Nanobody swaps against a Shewanellaceae PilZ domain-containing protein

The surface covered by the binder lay across strands and loops of a PilZ domain-containing protein from Shewanellaceae, where isoleucine and phenylalanine side chains sat beside polar ones. The binder was a 115-residue nanobody, numbered here sequentially rather than by an antibody scheme. Every structure and every change in binding below was a computational estimate, not a measurement.

Target sequence: MPTTEKRRSTRIELDYLKVQLEWTDDNGLPRHQIVSCMDISQIGIRFECPFPFSLGSYVCITFNPGTDIAISVTGQVCRCATQALDTFHVALQINLEDAPQDFGEMN

Starting nanobody: QVQLQESGGGLVQAGGSLRLSCAASGSISSNAQVTWYRQAPGKQREWVATMISEWLIKYASSVEGRFTLSRDNAKNTVYLQMNSLKPEDTAVYYCNLIRGAVEYWGQGTQVTVSS

Predicted structure:
Amino acid sequence: MPTTEKRRSTRIELDYLKVQLEWTDDNGLPRHQIVSCMDISQIGIRFECPFPFSLGSYVCITFNPGTDIAISVTGQVCRCATQALDTFHVALQINLEDAPQDFGEMN
Amino acid sequence: QVQLQESGGGLVQAGGSLRLSCAASGSISSNAQVTWYRQAPGKQREWVATMISEWLIKYASSVEGRFTLSRDNAKNTVYLQMNSLKPEDTAVYYCNLIRGAVEYWGQGTQVTVSS
Repeated sequence: MPTTEKRRSTRIELDYLKVQLEWTDDNGLPRHQIVSCMDISQIGIRFECPFPFSLGSYVCITFNPGTDIAISVTGQVCRCATQALDTFHVALQINLEDAPQDFGEMN
Repeated sequence: QVQLQESGGGLVQAGGSLRLSCAASGSISSNAQVTWYRQAPGKQREWVATMISEWLIKYASSVEGRFTLSRDNAKNTVYLQMNSLKPEDTAVYYCNLIRGAVEYWGQGTQVTVSS
């Protein structure tokens, strides 16, 4: 059953779908990591990863990475919650209505 | 397990429309990922469209603006509305569904667009 916590939009569970994150770390170095995507809404995506992110960080998330059906969106970290040692739930705020609709081949 | 059955293919004149359906035999949650592919004789399989969620749908540039992907979760059915069809759209169309770690394929439905 969905929780009644006040979210800005309806969330759809993604059953921990594997996705690729790409971001620039605090030292200016490009990073990438495969993580589990927990859910998605009209304005946000949550994922679980083994390390935290700073609030406001820009992160590119790619569904179906390395395939001909890859889809990427970029968001900003709006929440980062510790769940356990080396386990963090991170929320990205994105506007999926503005996601590129004209990317035919996922560049 | 889930079985997929495509329908709605056929012969149509250029400029016409067809709606393909992909019906699933089992319960499909709203979080299943849906993709359509197509394959013309002698060519490699081509990606057509993918729905991650109702808010995240992407189309190949060759079909964007002409094709619309949708789903009816109550009927366990996915639709591909194809408008302004061209002879280049002639192919066998395949429905693909990914749920968790499991991938399902339909058997395909033929679309033939005459000039």

At the start, the nanobody's CDR2 loop lay against target I40, S41, Q42, F63, I71 and F103. Framework residues Y37 and W47 met target I69, and Q33 in CDR1 hydrogen-bonded to target N64. Each mutant was compared with the parent sequence, meaning the best design up to that point.

The first mutant carried S30H in CDR1, and the predicted verdict was stabilizing for binding. Neither the serine nor the histidine kept a steady hold on the target, so direct contact did not explain the result. The nanobody shifted, bringing its N31 against target I12 and its L56 against target V73, while its K58 formed a hydrogen bond to the backbone of target A70. S30H entered the parent sequence.

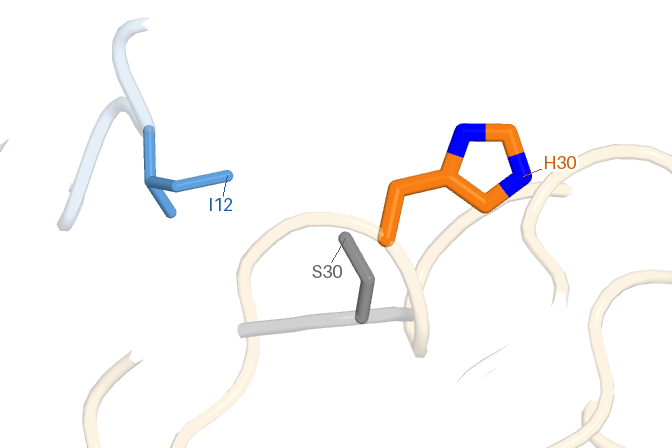
S30H near target I12, with the old side chain in gray, the new one in orange and the target in blue. Each close-up shows one of several predicted models, with close polar atoms joined by dashes; a bond that most other predictions lack is treated as absent in the text.

Carrying I52F in CDR2 and R99K in CDR3, the binder was predicted to be greatly impaired relative to the parent sequence. I52 had nestled against target F63 and I71, whereas R99 had only grazed target D15. The mutant could not be placed reliably on the target. A rigid phenyl ring may have crowded the hydrophobic patch, but the two swaps were not separated, and both were dropped.

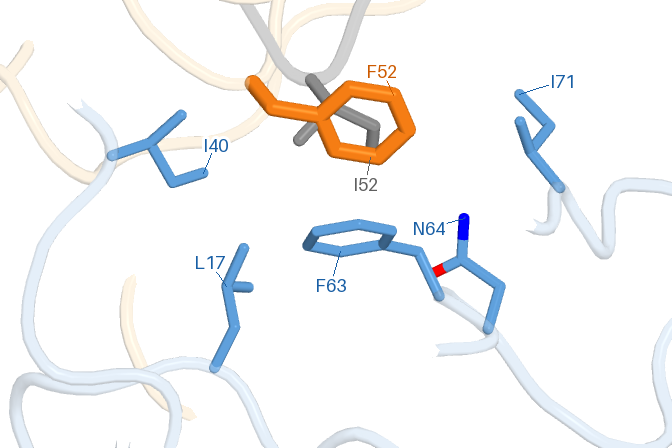
I52F with target L17, I40, F63, N64 and I71.

The computed outcome for K58E in CDR2, against the parent sequence, was a large loss. The lysine had hydrogen-bonded to the backbone of target A70 and lain along target I71, Q101 and D102. With glutamate, no dependable binding arrangement emerged. A carboxylate cannot donate a hydrogen bond to a backbone carbonyl, and it probably also repelled the nearby acidic residues. K58 stayed.

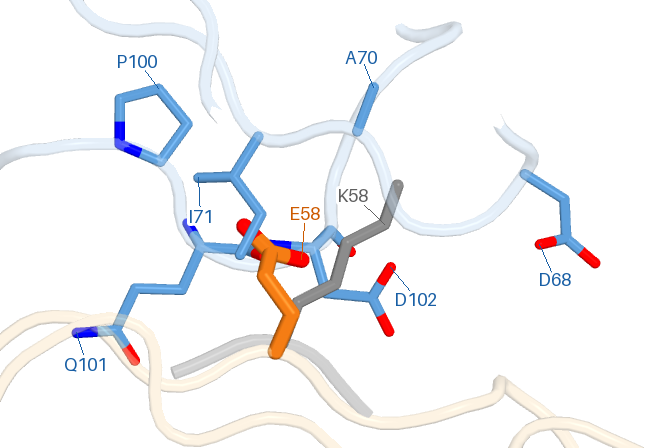
K58E laid onto the earlier design's pose, with target D68, A70, I71, Q101 and D102.

The next mutant combined N31L in CDR1 with W55F in CDR2, and was judged stabilizing for predicted binding. N31 had contacted target I12 and E13, with a hydrogen bond to the E13 backbone, and leucine merely brushed them. F55 kept the tryptophan's contacts with target Q42 and L96. The gains lay elsewhere: binder H30 now rested on target E13 and hydrogen-bonded to D15, and binder A32 met target L14. Meanwhile, binder I52 left target I71 and binder S53 eased off target I40. Neither swap could be credited alone, and both joined the parent sequence.

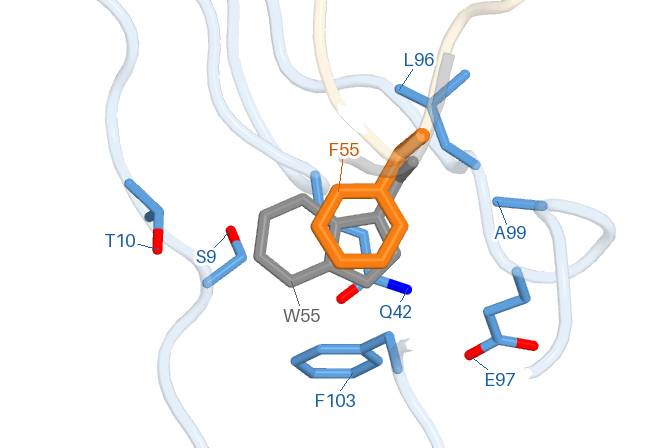
W55F with target residues including Q42, L96 and F103.

With T50I in CDR2, the binder was greatly improved in modelled binding. Threonine had sat against target I71, and isoleucine settled against target I69 instead. Binder W47 also reached target D68, and binder L56 reached target I40. Trading a hydroxyl for a hydrocarbon arm plausibly suited this greasy surface while preserving the branched shape. T50I was carried forward.

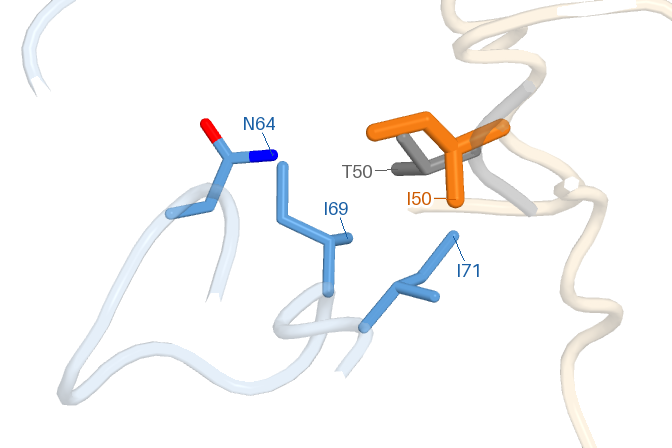
T50I with target N64, I69 and I71.

For F55I, the predicted outcome was a large loss against the updated parent sequence. The phenyl ring had rested on target Q42, but isoleucine contacted target I40 and S41. The nanobody moved, and its H30 lost its hydrogen bonds to target E13 and D15. Hydrophobicity alone was apparently not enough at position 55, and the swap was discarded.

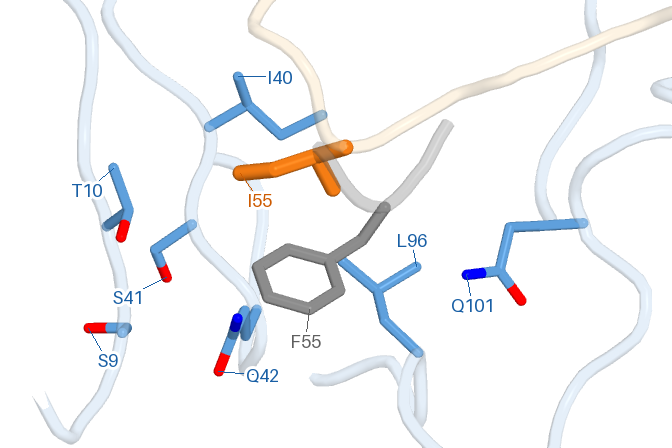
F55I with target residues including I40, S41, Q42 and L96.

S53N, also in CDR2, was computed to be strongly destabilizing for binding. Serine had only skimmed target I12 and I40, whereas asparagine pressed on I40 and hydrogen-bonded to its backbone. The binder shifted so that its L31 met target L17, M38 and I40, but its H30 let go of target E13 and D15. The new contacts seemingly did not make up for those lost, and S53 was retained.

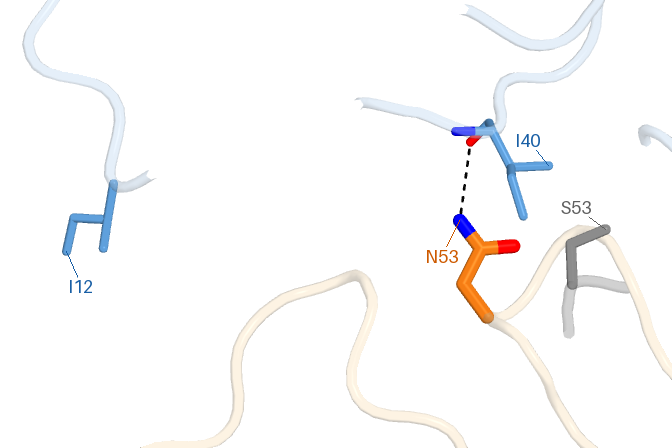
S53N with target I12 and I40.

Carrying I50D, the binder was severely impaired in predicted binding. Isoleucine had covered target I69, and the aspartate mutant found no convincing position on the target. Burying a charge against hydrocarbon costs it its surrounding water, which was a likely reason. The parent sequence kept I50.

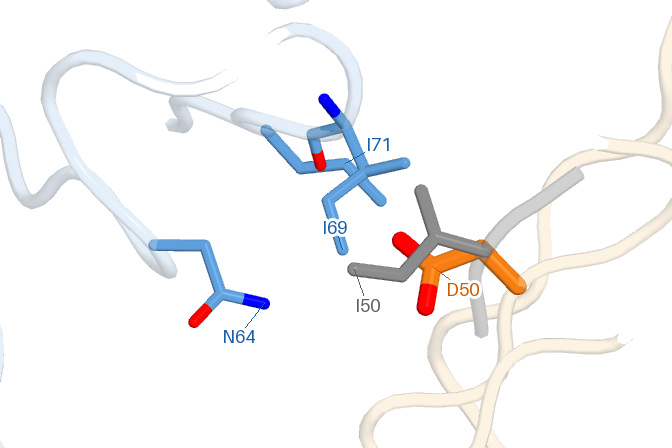
I50D with target N64, I69 and I71.

The modelled outcome for F55T together with I57V, both in CDR2, was a large loss. Threonine kept only a faint touch on target Q42, where the ring had packed, and position 57 stayed at the fringe of target I71 with either residue. The binder moved, its L31 reaching target I40 and its H30 leaving target E13 and D15. The resemblance to F55I pointed to position 55, although I57V was not tested alone. Neither swap was kept.

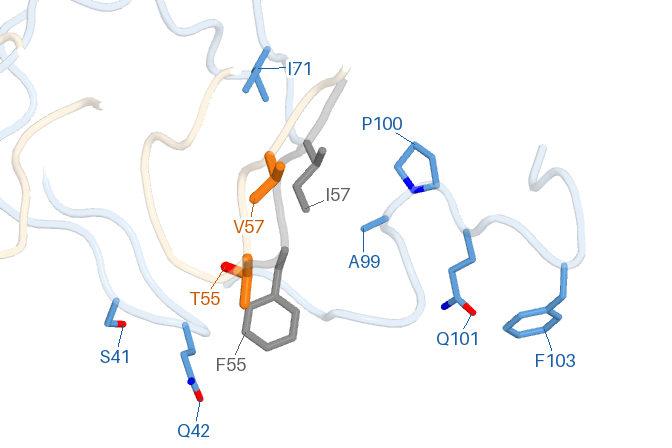
F55T and I57V with target residues including S41, Q42 and I71.

F55N was predicted to be strongly destabilizing for binding. Asparagine still lay against target Q42, but the nanobody sat differently. Its H30 exchanged target E13 and D15 for a hydrogen bond to D39, and its L31 met target Y16 and M38. Simply touching Q42 did not appear sufficient to hold the binder in place, so F55 remained.

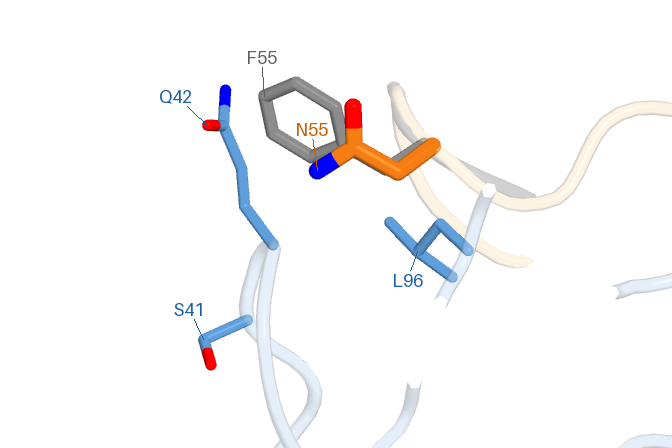
F55N with target S41, Q42 and L96, the old binder laid onto the new pose.

With F55H, the binder was expected to be greatly impaired. Histidine kept the contact with target Q42 and added S41. Binder L31 slid onto target Y16, M38 and D39, while binder H30 again lost target E13 and D15. This ring was flat like phenylalanine's but smaller and more polar, which may have made it a poor substitute. It was not adopted.

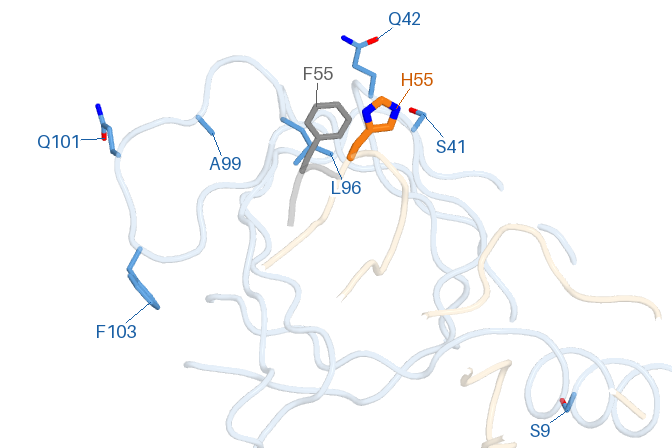
F55H with target residues including S41, Q42 and L96.

The predicted outcome for I50Y was a large loss. Where isoleucine had fitted against target I69, tyrosine left the complex without a trustworthy model. Since the smaller threonine had been tolerated, the long, rigid ring was probably too bulky for this spot. The parent sequence was unchanged.

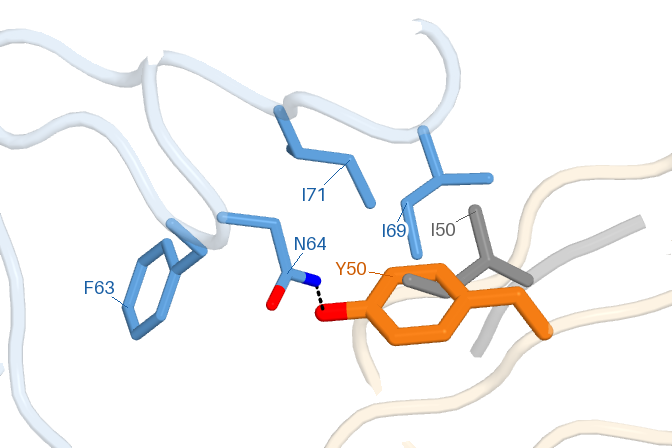
I50Y with target F63, N64, I69 and I71.

F55Y was computed to be strongly destabilizing for binding. Tyrosine contacted target S41 and L96 as well as Q42, yet the binder shifted much as it had with histidine. Its L31 moved onto target Y16, M38 and D39, and its H30 parted from target E13 and D15. Size alone was an unlikely cause, since tryptophan had been accommodated earlier. The hydroxyl may have been unwelcome, though the contacts did not show why. F55 stayed.

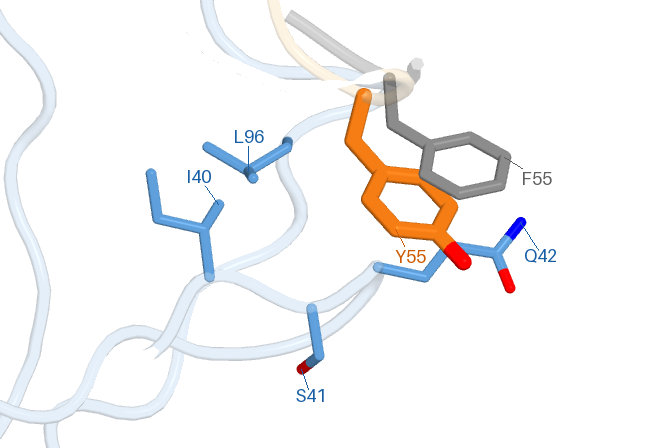
F55Y with target I40, S41, Q42 and L96, the old binder laid onto the new pose.

Carrying H30G and R99Q, the binder was impaired in predicted binding. In the parent sequence, H30 hydrogen-bonded to target D15 and the E13 backbone, and R99 by now formed a salt bridge with D15. Glycine made no lasting contact, and neutral glutamine only brushed E13 and D15. The backbone hydrogen bond between binder G100 and target L14 also disappeared. Both swaps removed a partner of D15, so the cost could not be divided between them, and both were dropped.

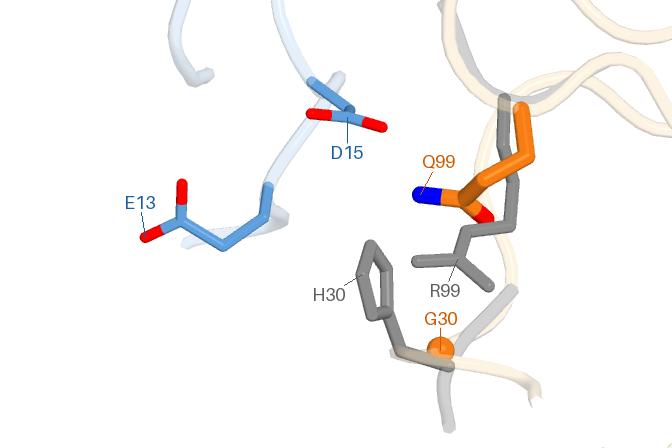
R99Q and H30G with target E13 and D15.

For R99I alone, the computed outcome was a large loss. Isoleucine leaned on target D15 but could not replace the salt bridge. Binder H30 lost its bond to the backbone of target E13, and binder G100 lost its bond to target L14. The charge pair seemed to help hold this target loop against both CDR1 and CDR3. R99 was retained.

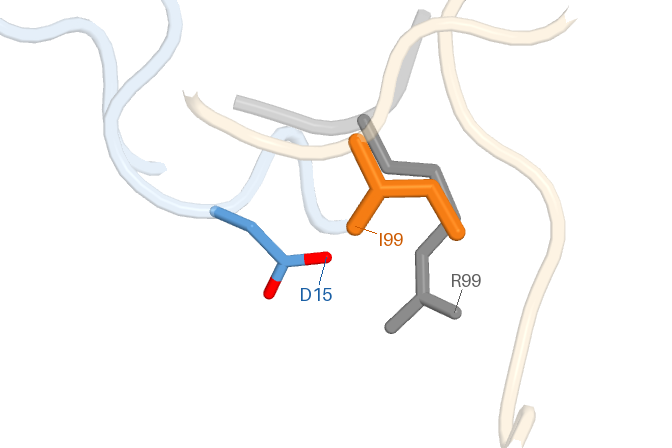
R99I with target D15.

S53T was predicted to be strongly destabilizing for binding. Threonine pressed on target I12 and I40, which serine had hardly reached, and binder R99 packed against target D15. However, binder H30 lost its contacts with target E13 and D15. As with asparagine, the extra bulk may have propped CDR1 away from that loop. The swap was set aside.

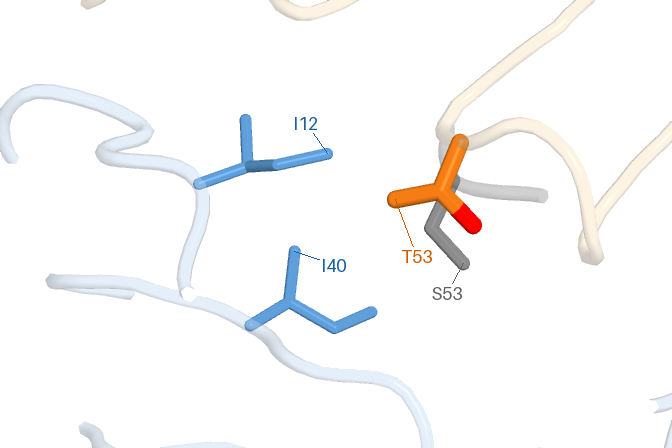
S53T with target I12 and I40.

Carrying H30G and I50T, the binder was greatly impaired in modelled binding. Glycine gave up the histidine's bonds to target E13 and D15, and threonine went back to target I71 in place of I69. Binder W47 left target D68, and the salt bridge from binder R99 to target D15 broke. The earlier gain from T50I alone suggested that reversing it explained part of the loss. Neither swap was kept.

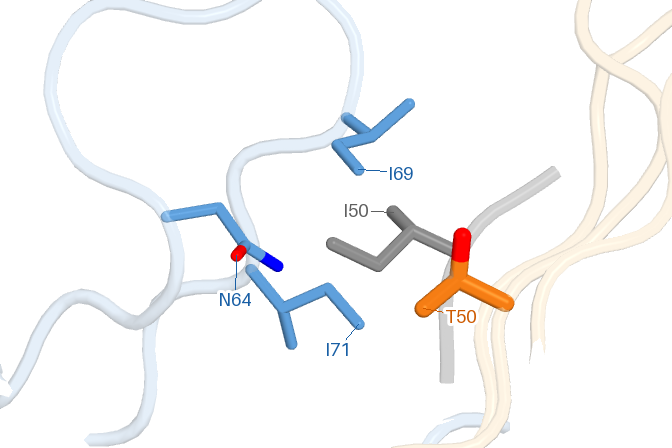
I50T with target N64, I69 and I71.

The best design overall carried S30H, N31L, T50I and W55F. It was predicted to bind far better than the starting nanobody, and its interface was modelled with confidence.

Final nanobody: QVQLQESGGGLVQAGGSLRLSCAASGSISHLAQVTWYRQAPGKQREWVAIMISEFLIKYASSVEGRFTLSRDNAKNTVYLQMNSLKPEDTAVYYCNLIRGAVEYWGQGTQVTVSS

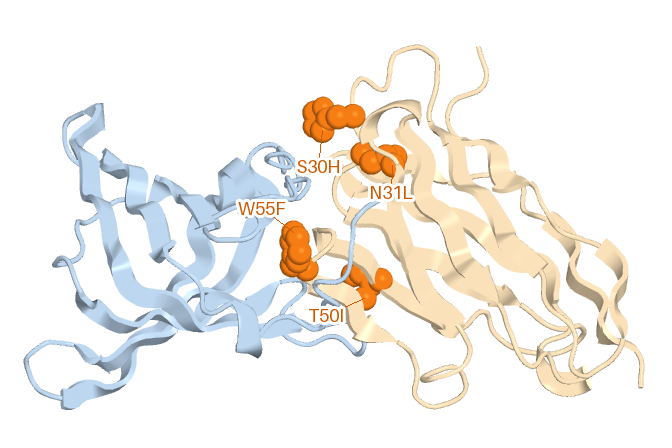
The final complex, with the target in pale blue, the binder in pale orange and the side chains that differ from the start as orange spheres.

On this target, the predictions favored a hydrophobic centre with polar anchors at its edges. At the centre, binder I50 and W47 covered target I69, binder I52 met target L14 and F63, and binder L56 met target I40, F63 and V73. Position 50 did best with a branched aliphatic side chain of moderate size. At the edges, binder H30 and R99 supplied hydrogen bonding and positive charge to the target's acidic E13 to D15 loop, backed by the bond from binder G100 to target L14. Binder K58 donated hydrogen bonds to the backbone of target D68 and A70, and binder Q33 bonded to target N64. Phenylalanine was preferred at position 55, against target Q42, and a small serine at position 53.

The predictions argued against acidic residues at 50 or 58, tyrosine at 50, larger side chains at 53, and removing the charge at 99. At 55, isoleucine, asparagine, histidine and tyrosine all fared much worse than phenylalanine. Added contacts repeatedly failed to improve predicted binding when they came at the cost of H30's hold on target E13 and D15.